The target was a DUF3788 domain-containing protein from unclassified Chloroflexota.

Target sequence: MYERMLDKTTPPSDADMLAVIGGAPASAPIAEAWTVLRRFLVETYAIVPTLDSGGKKYGWNLQHRAGSKPLCELYPENGSFTALVILGRAELTQALERLDSFGALVQGALVETPRFHDGCWMYIRVSDPATCQQDVQDLQQLILLKKKPPRKKAQP

Starting binder sequence: QEYEGLSDDEKYDVTKKEVRQMFDVADKAAEIGIDPQAVKQAYAQMTPEEQRAFRDMIEGMVRAAAQ

Computed backbone of the complex, before any changes:
Amino acid sequence: MYERMLDKTTPPSDADMLAVIGGAPASAPIAEAWTVLRRFLVETYAIVPTLDSGGKKYGWNLQHRAGSKPLCELYPENGSFTALVILGRAELTQALERLDSFGALVQGALVETPRFHDGCWMYIRVSDPATCQQDVQDLQQLILLKKKPPRKKAQP
Amino acid sequence: QEYEGLSDDEKYDVTKKEVRQMFDVADKAAEIGIDPQAVKQAYAQMTPEEQRAFRDMIEGMVRAAAQ
């Protein structure tokens, strides 16, 4: 069971989002997983996310785009977080070719999510402290299918 | 065909709304003992008019069960 940040009049800070996710000792690993995923997005793609209010049910979320390409949306929740990752037809095909490399959460999402307008819109809820490290690694792999990392700049 | 005339950003917003409606109705169906995975699979194949009718039906059933 999860609760999202629904008060449109109170935009959360990064600290507010982390506090909601890790509000209990049992969810501290999930707050760490969120931090790892956020760092990956910044360090790999230099993304500055957009804060979106998300409406009555989905609530405040961080929208991550690499240029014009959406990579993911992240939804802080009490004791968990949800990542929206959208795979187009080619990206989904690539993910399914390596299905066995993902843990049960992402495998289930890849197999069970129906398509809308040729996109597979997966809302993947990271809520289990025992698997959340694997879940974040899997999310990173999905994002890498969507956008190659920029090449490293030549060192001075 | 109206969808195809939309910009990429508009298509994204429209599709996100439709997907959210599917997950919302699947969650409500689960509250009354209907398999949410079966709902998502069927719903995604429905026309927009069928989807609206289905959402209204599930909402009515949820309200009836709560009373």

All structures and binding outcomes described here were computed rather than measured.

## R20Y and F23W

With R20Y and F23W in the binder, its affinity for the target was predicted to fall, so the starting design remained the reference. In helix 1, R20 had touched target Y58 and hydrogen-bonded to target Y75. The new tyrosine lay against target Y58 and Y123, while the bond to Y75 passed to binder K16. W23 met target Y123 as phenylalanine had. The extra aromatic bulk may have fitted poorly, but this variant did not separate the substitutions.

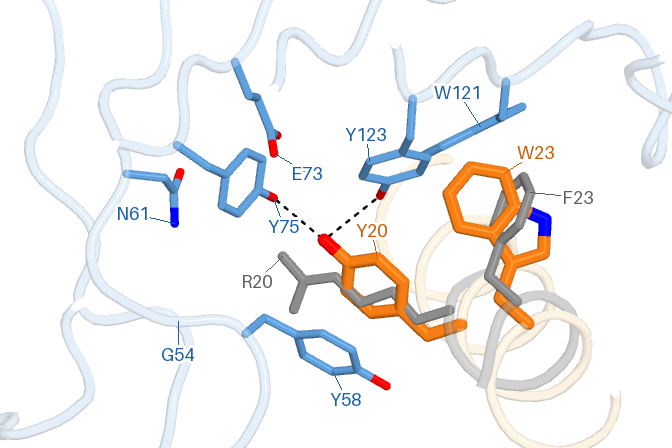
R20Y and F23W, with old side chains in gray, new ones in orange, and target residues including Y58, Y75 and Y123 in blue. Here and below, any dashes link polar atoms that lie close in one sampled model; the discussion ignores those that don't recur across predictions.

## T15M and V19I

In the T15M and V19I variant, predicted recognition of the target was far poorer, and no reliable binding arrangement emerged. In helix 1 of the reference, T15 rested against target H117 and W121, and V19 against target F116, W121 and Y123. Either larger side chain could have crowded these rings.

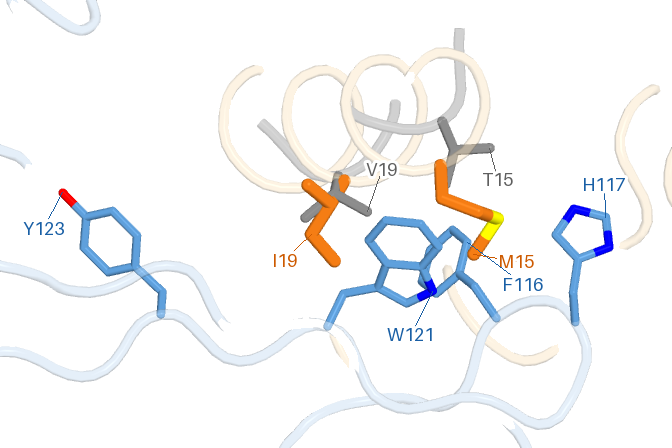
T15M and V19I beside target F116, H117, W121 and Y123.

## Y3F and F54L

Under Y3F and F54L, the binder's computed affinity moved upward, and this variant became the reference. Y3, in a loop, had touched target H117, whereas F3 made no consistent contact in this model. Position 54, in helix 3, had no steady partner on the target before or after. The contacts did not explain the gain, and neither substitution could be credited alone.

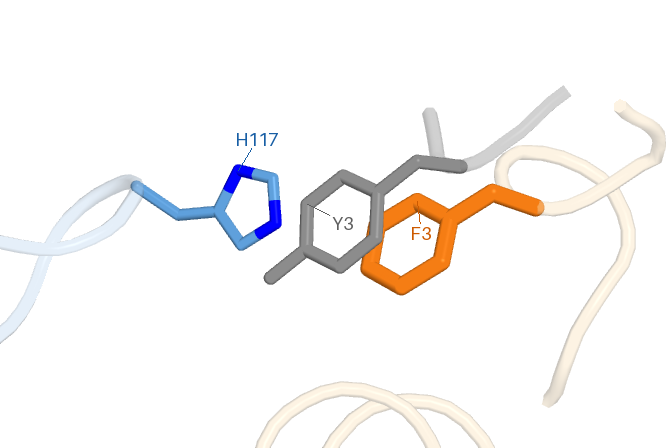
Y3F with target H117.

## A44I

When the binder carried A44I, its predicted affinity fell. A44, in helix 2, lay against target P114. Isoleucine also reached target F116, but binder Q41 lost its hydrogen bond to the backbone of target E112. The branched side chain may have displaced the helix enough to outweigh the added hydrophobic contact.

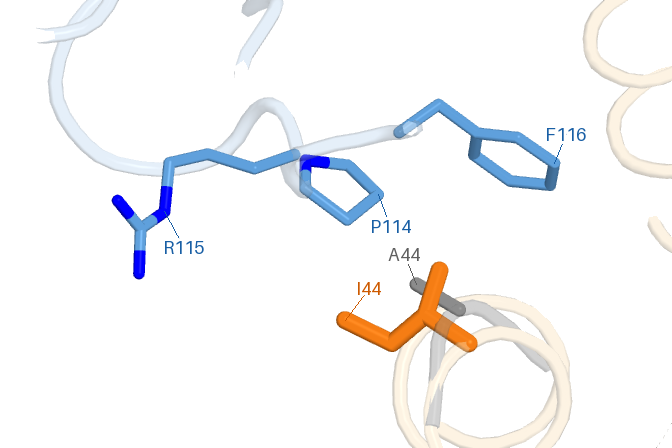
A44I beside target P114, R115 and F116.

## D24I

In the D24I variant, modelled recognition was far poorer than in the reference. D24, in helix 1, had formed a salt bridge with target K57. Isoleucine touched target K57 and Y58 but offered no charge to pair with the lysine, a likely cause of the decline. The salt bridge from binder D9 to target R65 and the hydrogen bond from binder R20 to target Y123 also disappeared.

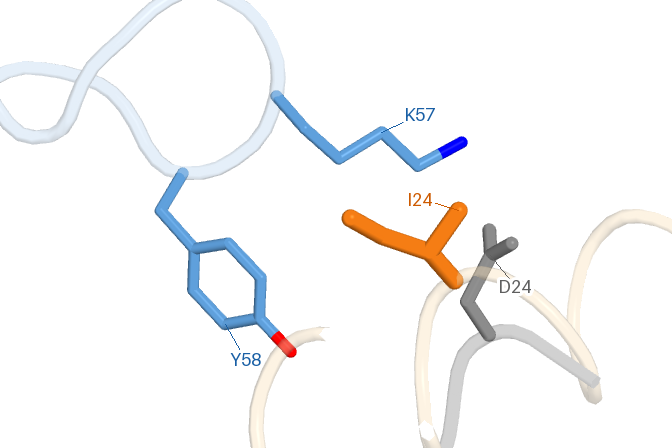
D24I with target K57 and Y58.

## V19A

Under V19A, predicted affinity moved sharply downward. The binder's valine had contacted target F116 and W121, whereas alanine reached only W121. Binder R20 also exchanged its hydrogen bond to target Y123 for a backbone hydrogen bond with target Y58. Alanine was probably too small to fill the space between the aromatic rings.

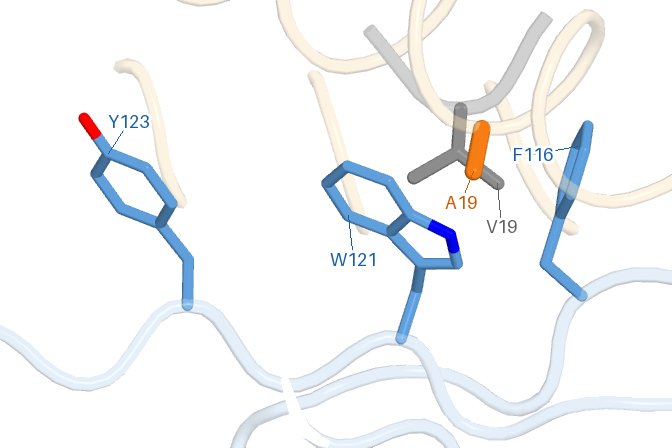
V19A among target F116, W121 and Y123.

## M22S

With M22S in the binder, affinity was predicted to rise, and the substitution joined the reference. M22, in helix 1, had leaned on target P114 and F116, while serine only grazed F116. In helix 2, binder Q41 replaced K40 against target P114, and binder Q37 no longer packed against target E112. The smaller residue may have let the helices settle differently, though the contacts alone did not account for the gain.

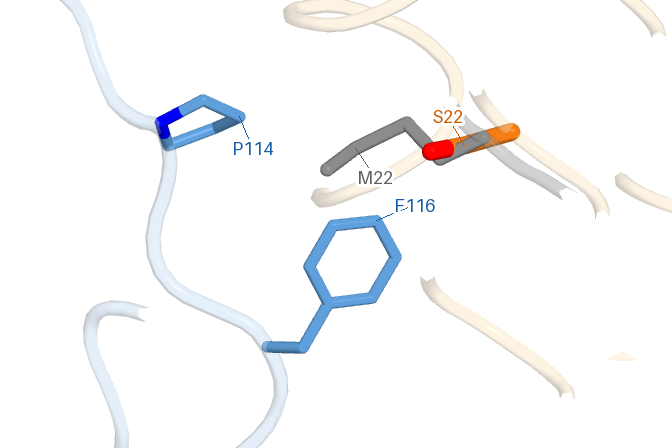
M22S near target P114 and F116.

## K16R and D24L

In the K16R and D24L variant, computed recognition was much poorer. Binder R16 kept the lysine's salt bridge with target E73 and its contact with W121, adding a salt bridge with target D52 and a hydrogen bond to Y75. Binder L24 touched target K57 but gave up the salt bridge. The earlier D24I result suggested that this loss was costly, although K16R was not tested alone.

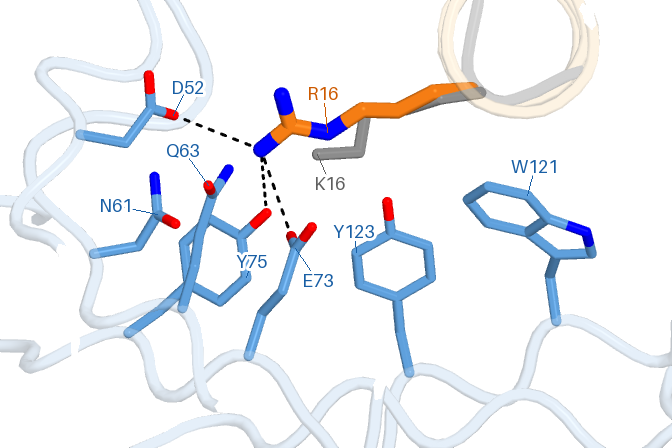
K16R with target residues including D52, E73, Y75 and W121.

## A44I in the M22S background

Under A44I, now alongside S22, the binder's predicted affinity dropped steeply. A44 touched target P114 and F116 in this reference, but the isoleucine variant could not be placed reliably on the target. Shrinking binder residue 22 had apparently not made room for a larger residue at 44.

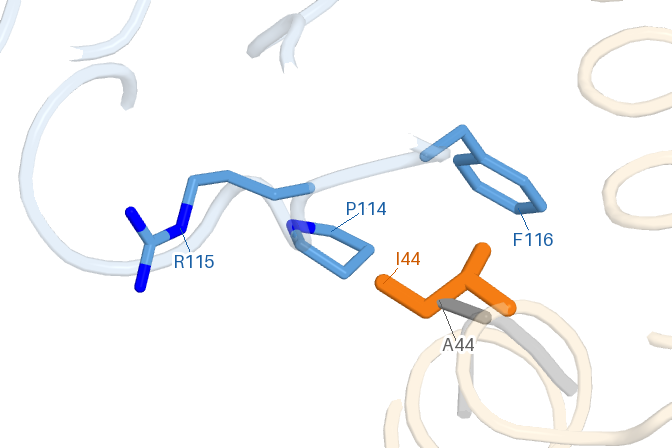
A44I laid onto the earlier design's pose, with target P114, R115 and F116.

## F23L

When the binder carried F23L, its modelled affinity rose, and this variant became the reference. Leucine kept the helix 1 contact with target Y123. Binder V19 now also touched that tyrosine and binder R20 hydrogen-bonded to it, while binder Q41 lost contact with target P114. A smaller hydrophobic residue may have given its neighbours better access to Y123, which would also fit the decline in the variant containing F23W.

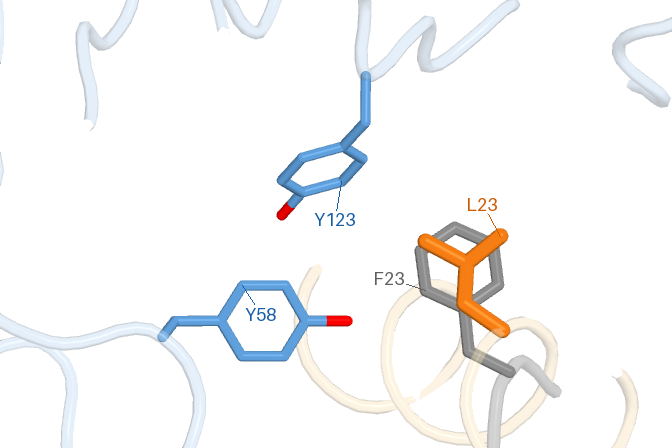
F23L beside target Y58 and Y123.

## R20Q

In the R20Q variant, predicted recognition was essentially intact, and the reference kept its arginine. Glutamine preserved the contact with target Y58 and the hydrogen bond to target Y123. The bond to target Y75 was lost, as was the contact between binder S22 and target F116. Neither the positive charge nor the Y75 bond therefore seemed essential at this position.

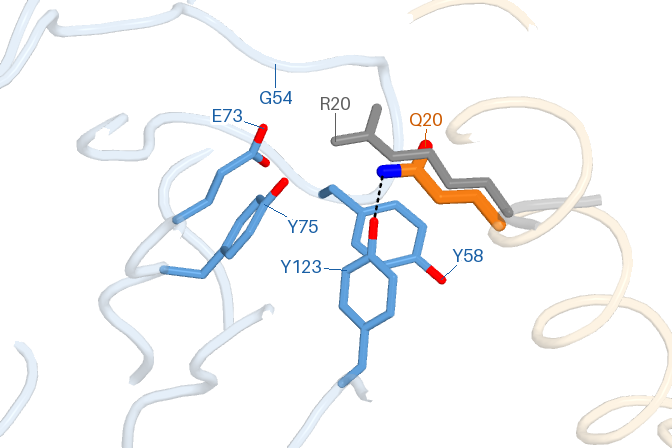
R20Q with target residues including Y58, Y75 and Y123.

## R20Y

Under R20Y alone, computed affinity moved far downward. Tyrosine lay against target Y58 and Y123 and hydrogen-bonded to target R4, but the arginine's bonds to target Y75 and Y123 were gone. Together with R20Q, this suggested that a flexible polar side chain suited the target's tyrosines better than a rigid ring did.

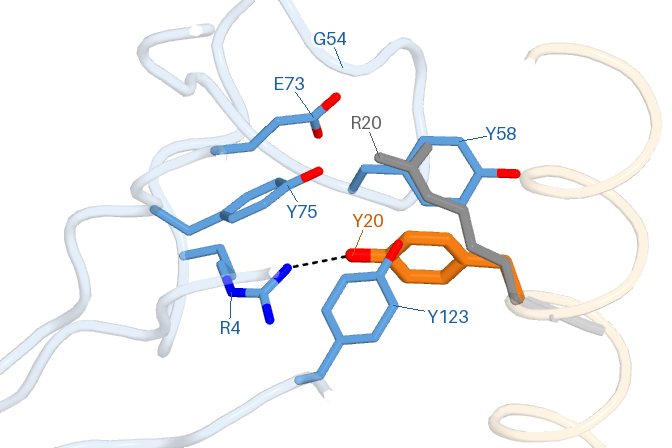
R20Y with target residues including R4, Y58, Y75 and Y123.

## E18D

With E18D in the binder, affinity was predicted to fall. Like glutamate at this helix 1 position, aspartate touched target F116 and hydrogen-bonded to target H117, and binder T15 gained a contact with F116. The contacts gave no clear reason for the decline, though the shorter side chain may have reached H117 with poorer geometry.

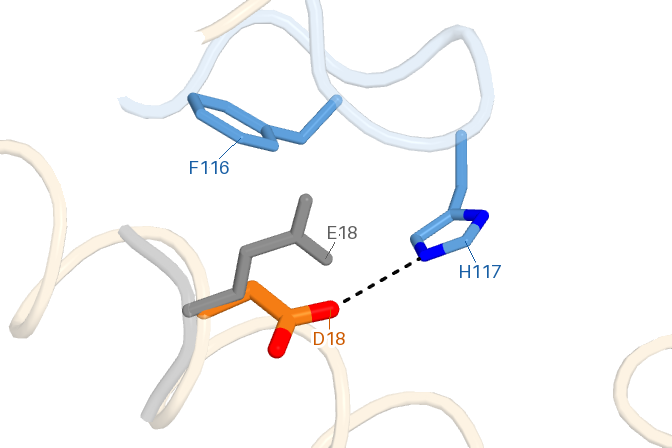
E18D beside target F116 and H117.

## V19Q

In the V19Q variant, modelled recognition was far poorer, with no dependable structure for the complex. Binder V19 had nestled among target F116, W121 and Y123, where a longer, polar side chain would probably be costly to bury. Along with the alanine and isoleucine variants, this pointed to a hydrophobic site closely matched to valine.

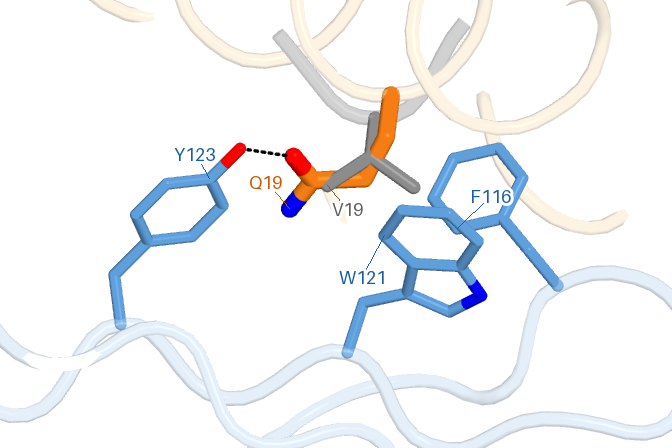
V19Q with target F116, W121 and Y123.

## F3L and E18K

Under F3L and E18K, the binder's predicted affinity moved downward. F3 touched target H117 in this reference, but leucine made no lasting contact. K18 stayed against target F116 without the glutamate's hydrogen bond to H117. Both substitutions thus removed an interaction with the same histidine, and either could have contributed.

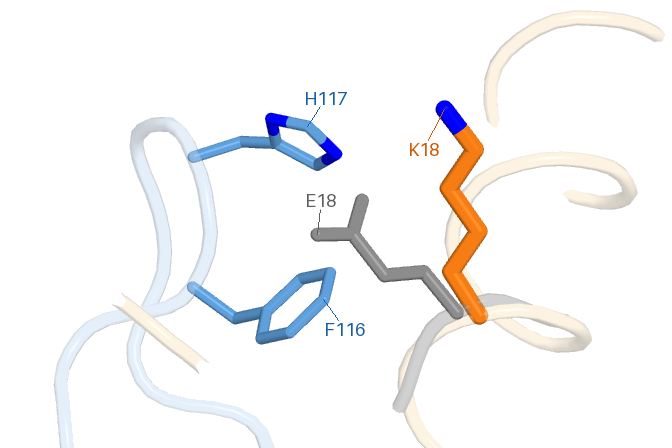
E18K near target F116 and H117.

## Y43E

When the binder carried Y43E, its computed affinity fell sharply. Y43, in helix 2, had rested on target F116, whereas glutamate touched target P114 instead. Binder A44 also lost F116, and binder Q37 and Q41 lost their hydrogen bonds to the backbone of target E112. The aromatic ring probably helped hold the whole helix in position.

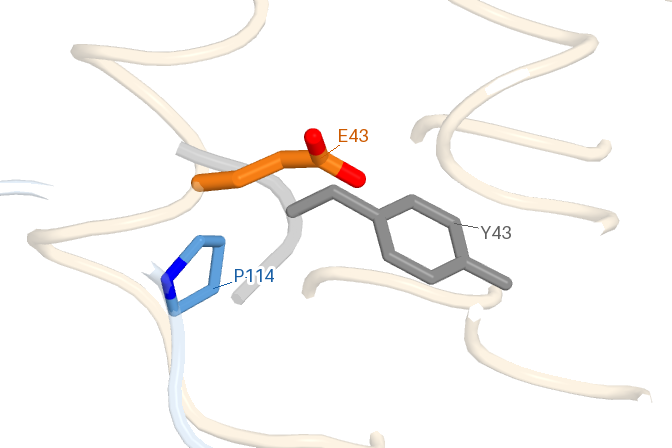
Y43E with target P114, the old binder laid onto the new pose.

## T15S and K16G

In the T15S and K16G variant, predicted recognition was much poorer, and the binder's placement was uncertain. In the reference, T15 touched target H117 and W121, while K16 lay along W121 and formed a salt bridge with target E73. Serine lacked the threonine's methyl group, and glycine removed the charged side chain and may have loosened helix 1. Their separate effects remained unknown.

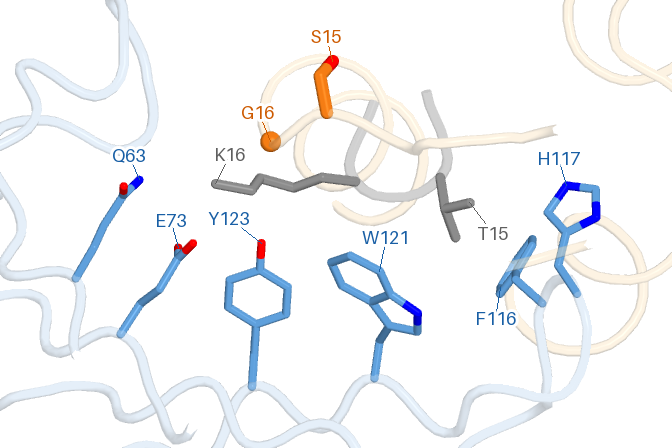
T15S and K16G laid onto the earlier design's pose, with target residues including E73, H117 and W121.

## E18V

Under E18V, modelled affinity dropped far below that of the reference. Valine kept the contact with target F116, but its side chain could not hydrogen-bond to target H117. Binder R20 also lost its bond to target Y123, and binder S22 its contact with target F116. As with aspartate and lysine here, touching F116 appeared insufficient without the reach and polar group of glutamate.

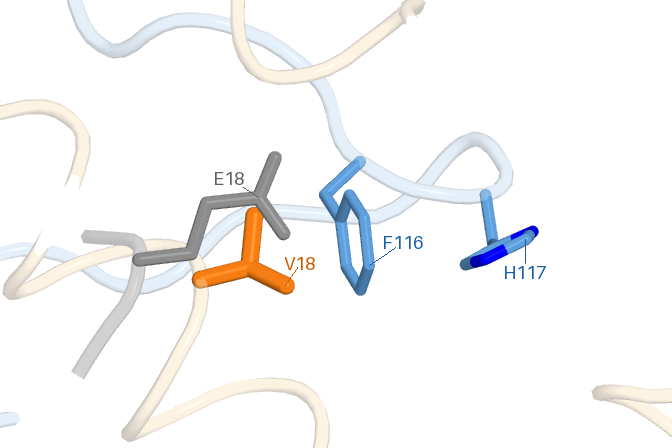
E18V beside target F116 and H117.

## E18D and Q37D

With E18D and Q37D in the binder, affinity was predicted to fall steeply, and no trustworthy bound arrangement was found. E18 had engaged target F116 and H117, while Q37, in helix 2, had touched target E112 and hydrogen-bonded to its backbone. E18D alone had cost less, suggesting an added penalty from Q37D. Aspartate lacked the amide hydrogen-bond donor and may have been repelled by target E112.

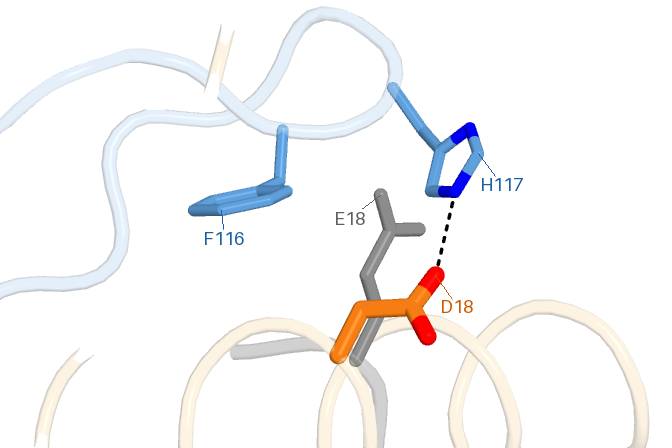
E18D with target F116 and H117.

## The resulting design and the target's preferences

The best design overall carried Y3F, M22S, F23L and F54L. It was predicted to bind far better than the starting design, and its interface was modelled with confidence.

Final binder sequence: QEFEGLSDDEKYDVTKKEVRQSLDVADKAAEIGIDPQAVKQAYAQMTPEEQRALRDMIEGMVRAAAQ

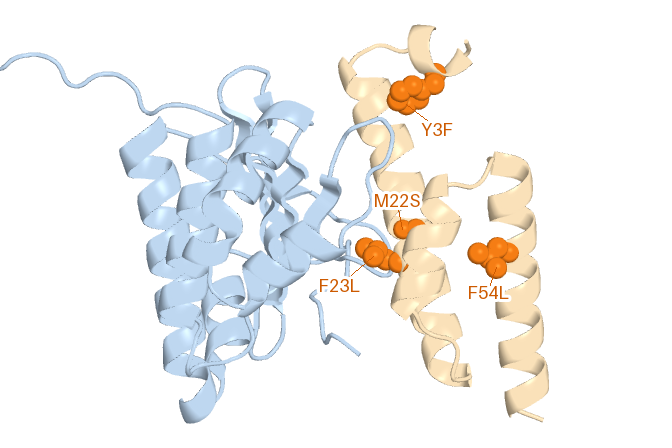
The final complex, with the target in pale blue, the binder in pale orange, and side chains that differ from the start as orange spheres.

The predictions favored a helix 1 fitted closely to target F116, H117, W121 and Y123. That meant valine at binder position 19, a small residue at 22 and leucine rather than an aromatic ring at 23. Around this core, they favored glutamate at 18 for target H117, a flexible hydrogen-bonding residue such as arginine or glutamine at 20, and an acidic residue at 24 for target K57. Binder T15 and K16, the latter paired with target E73, seemed worth keeping but were changed only in combinations. Binder Y12, against target P70, E73, I86 and W121, and binder D27, paired with target K57, also formed part of the interface but went untested.

On helix 2, the predictions favored an aromatic residue at 43 against target F116, a small one at 44, and probably glutamine at 37, which joined binder Q41 in bonding to the backbone of target E112. They disfavored added bulk at 44, a change of size or polarity at 19, tyrosine at 20, replacement of the glutamate at 18, hydrophobic residues at 24, and acidic residues at 43 and probably 37.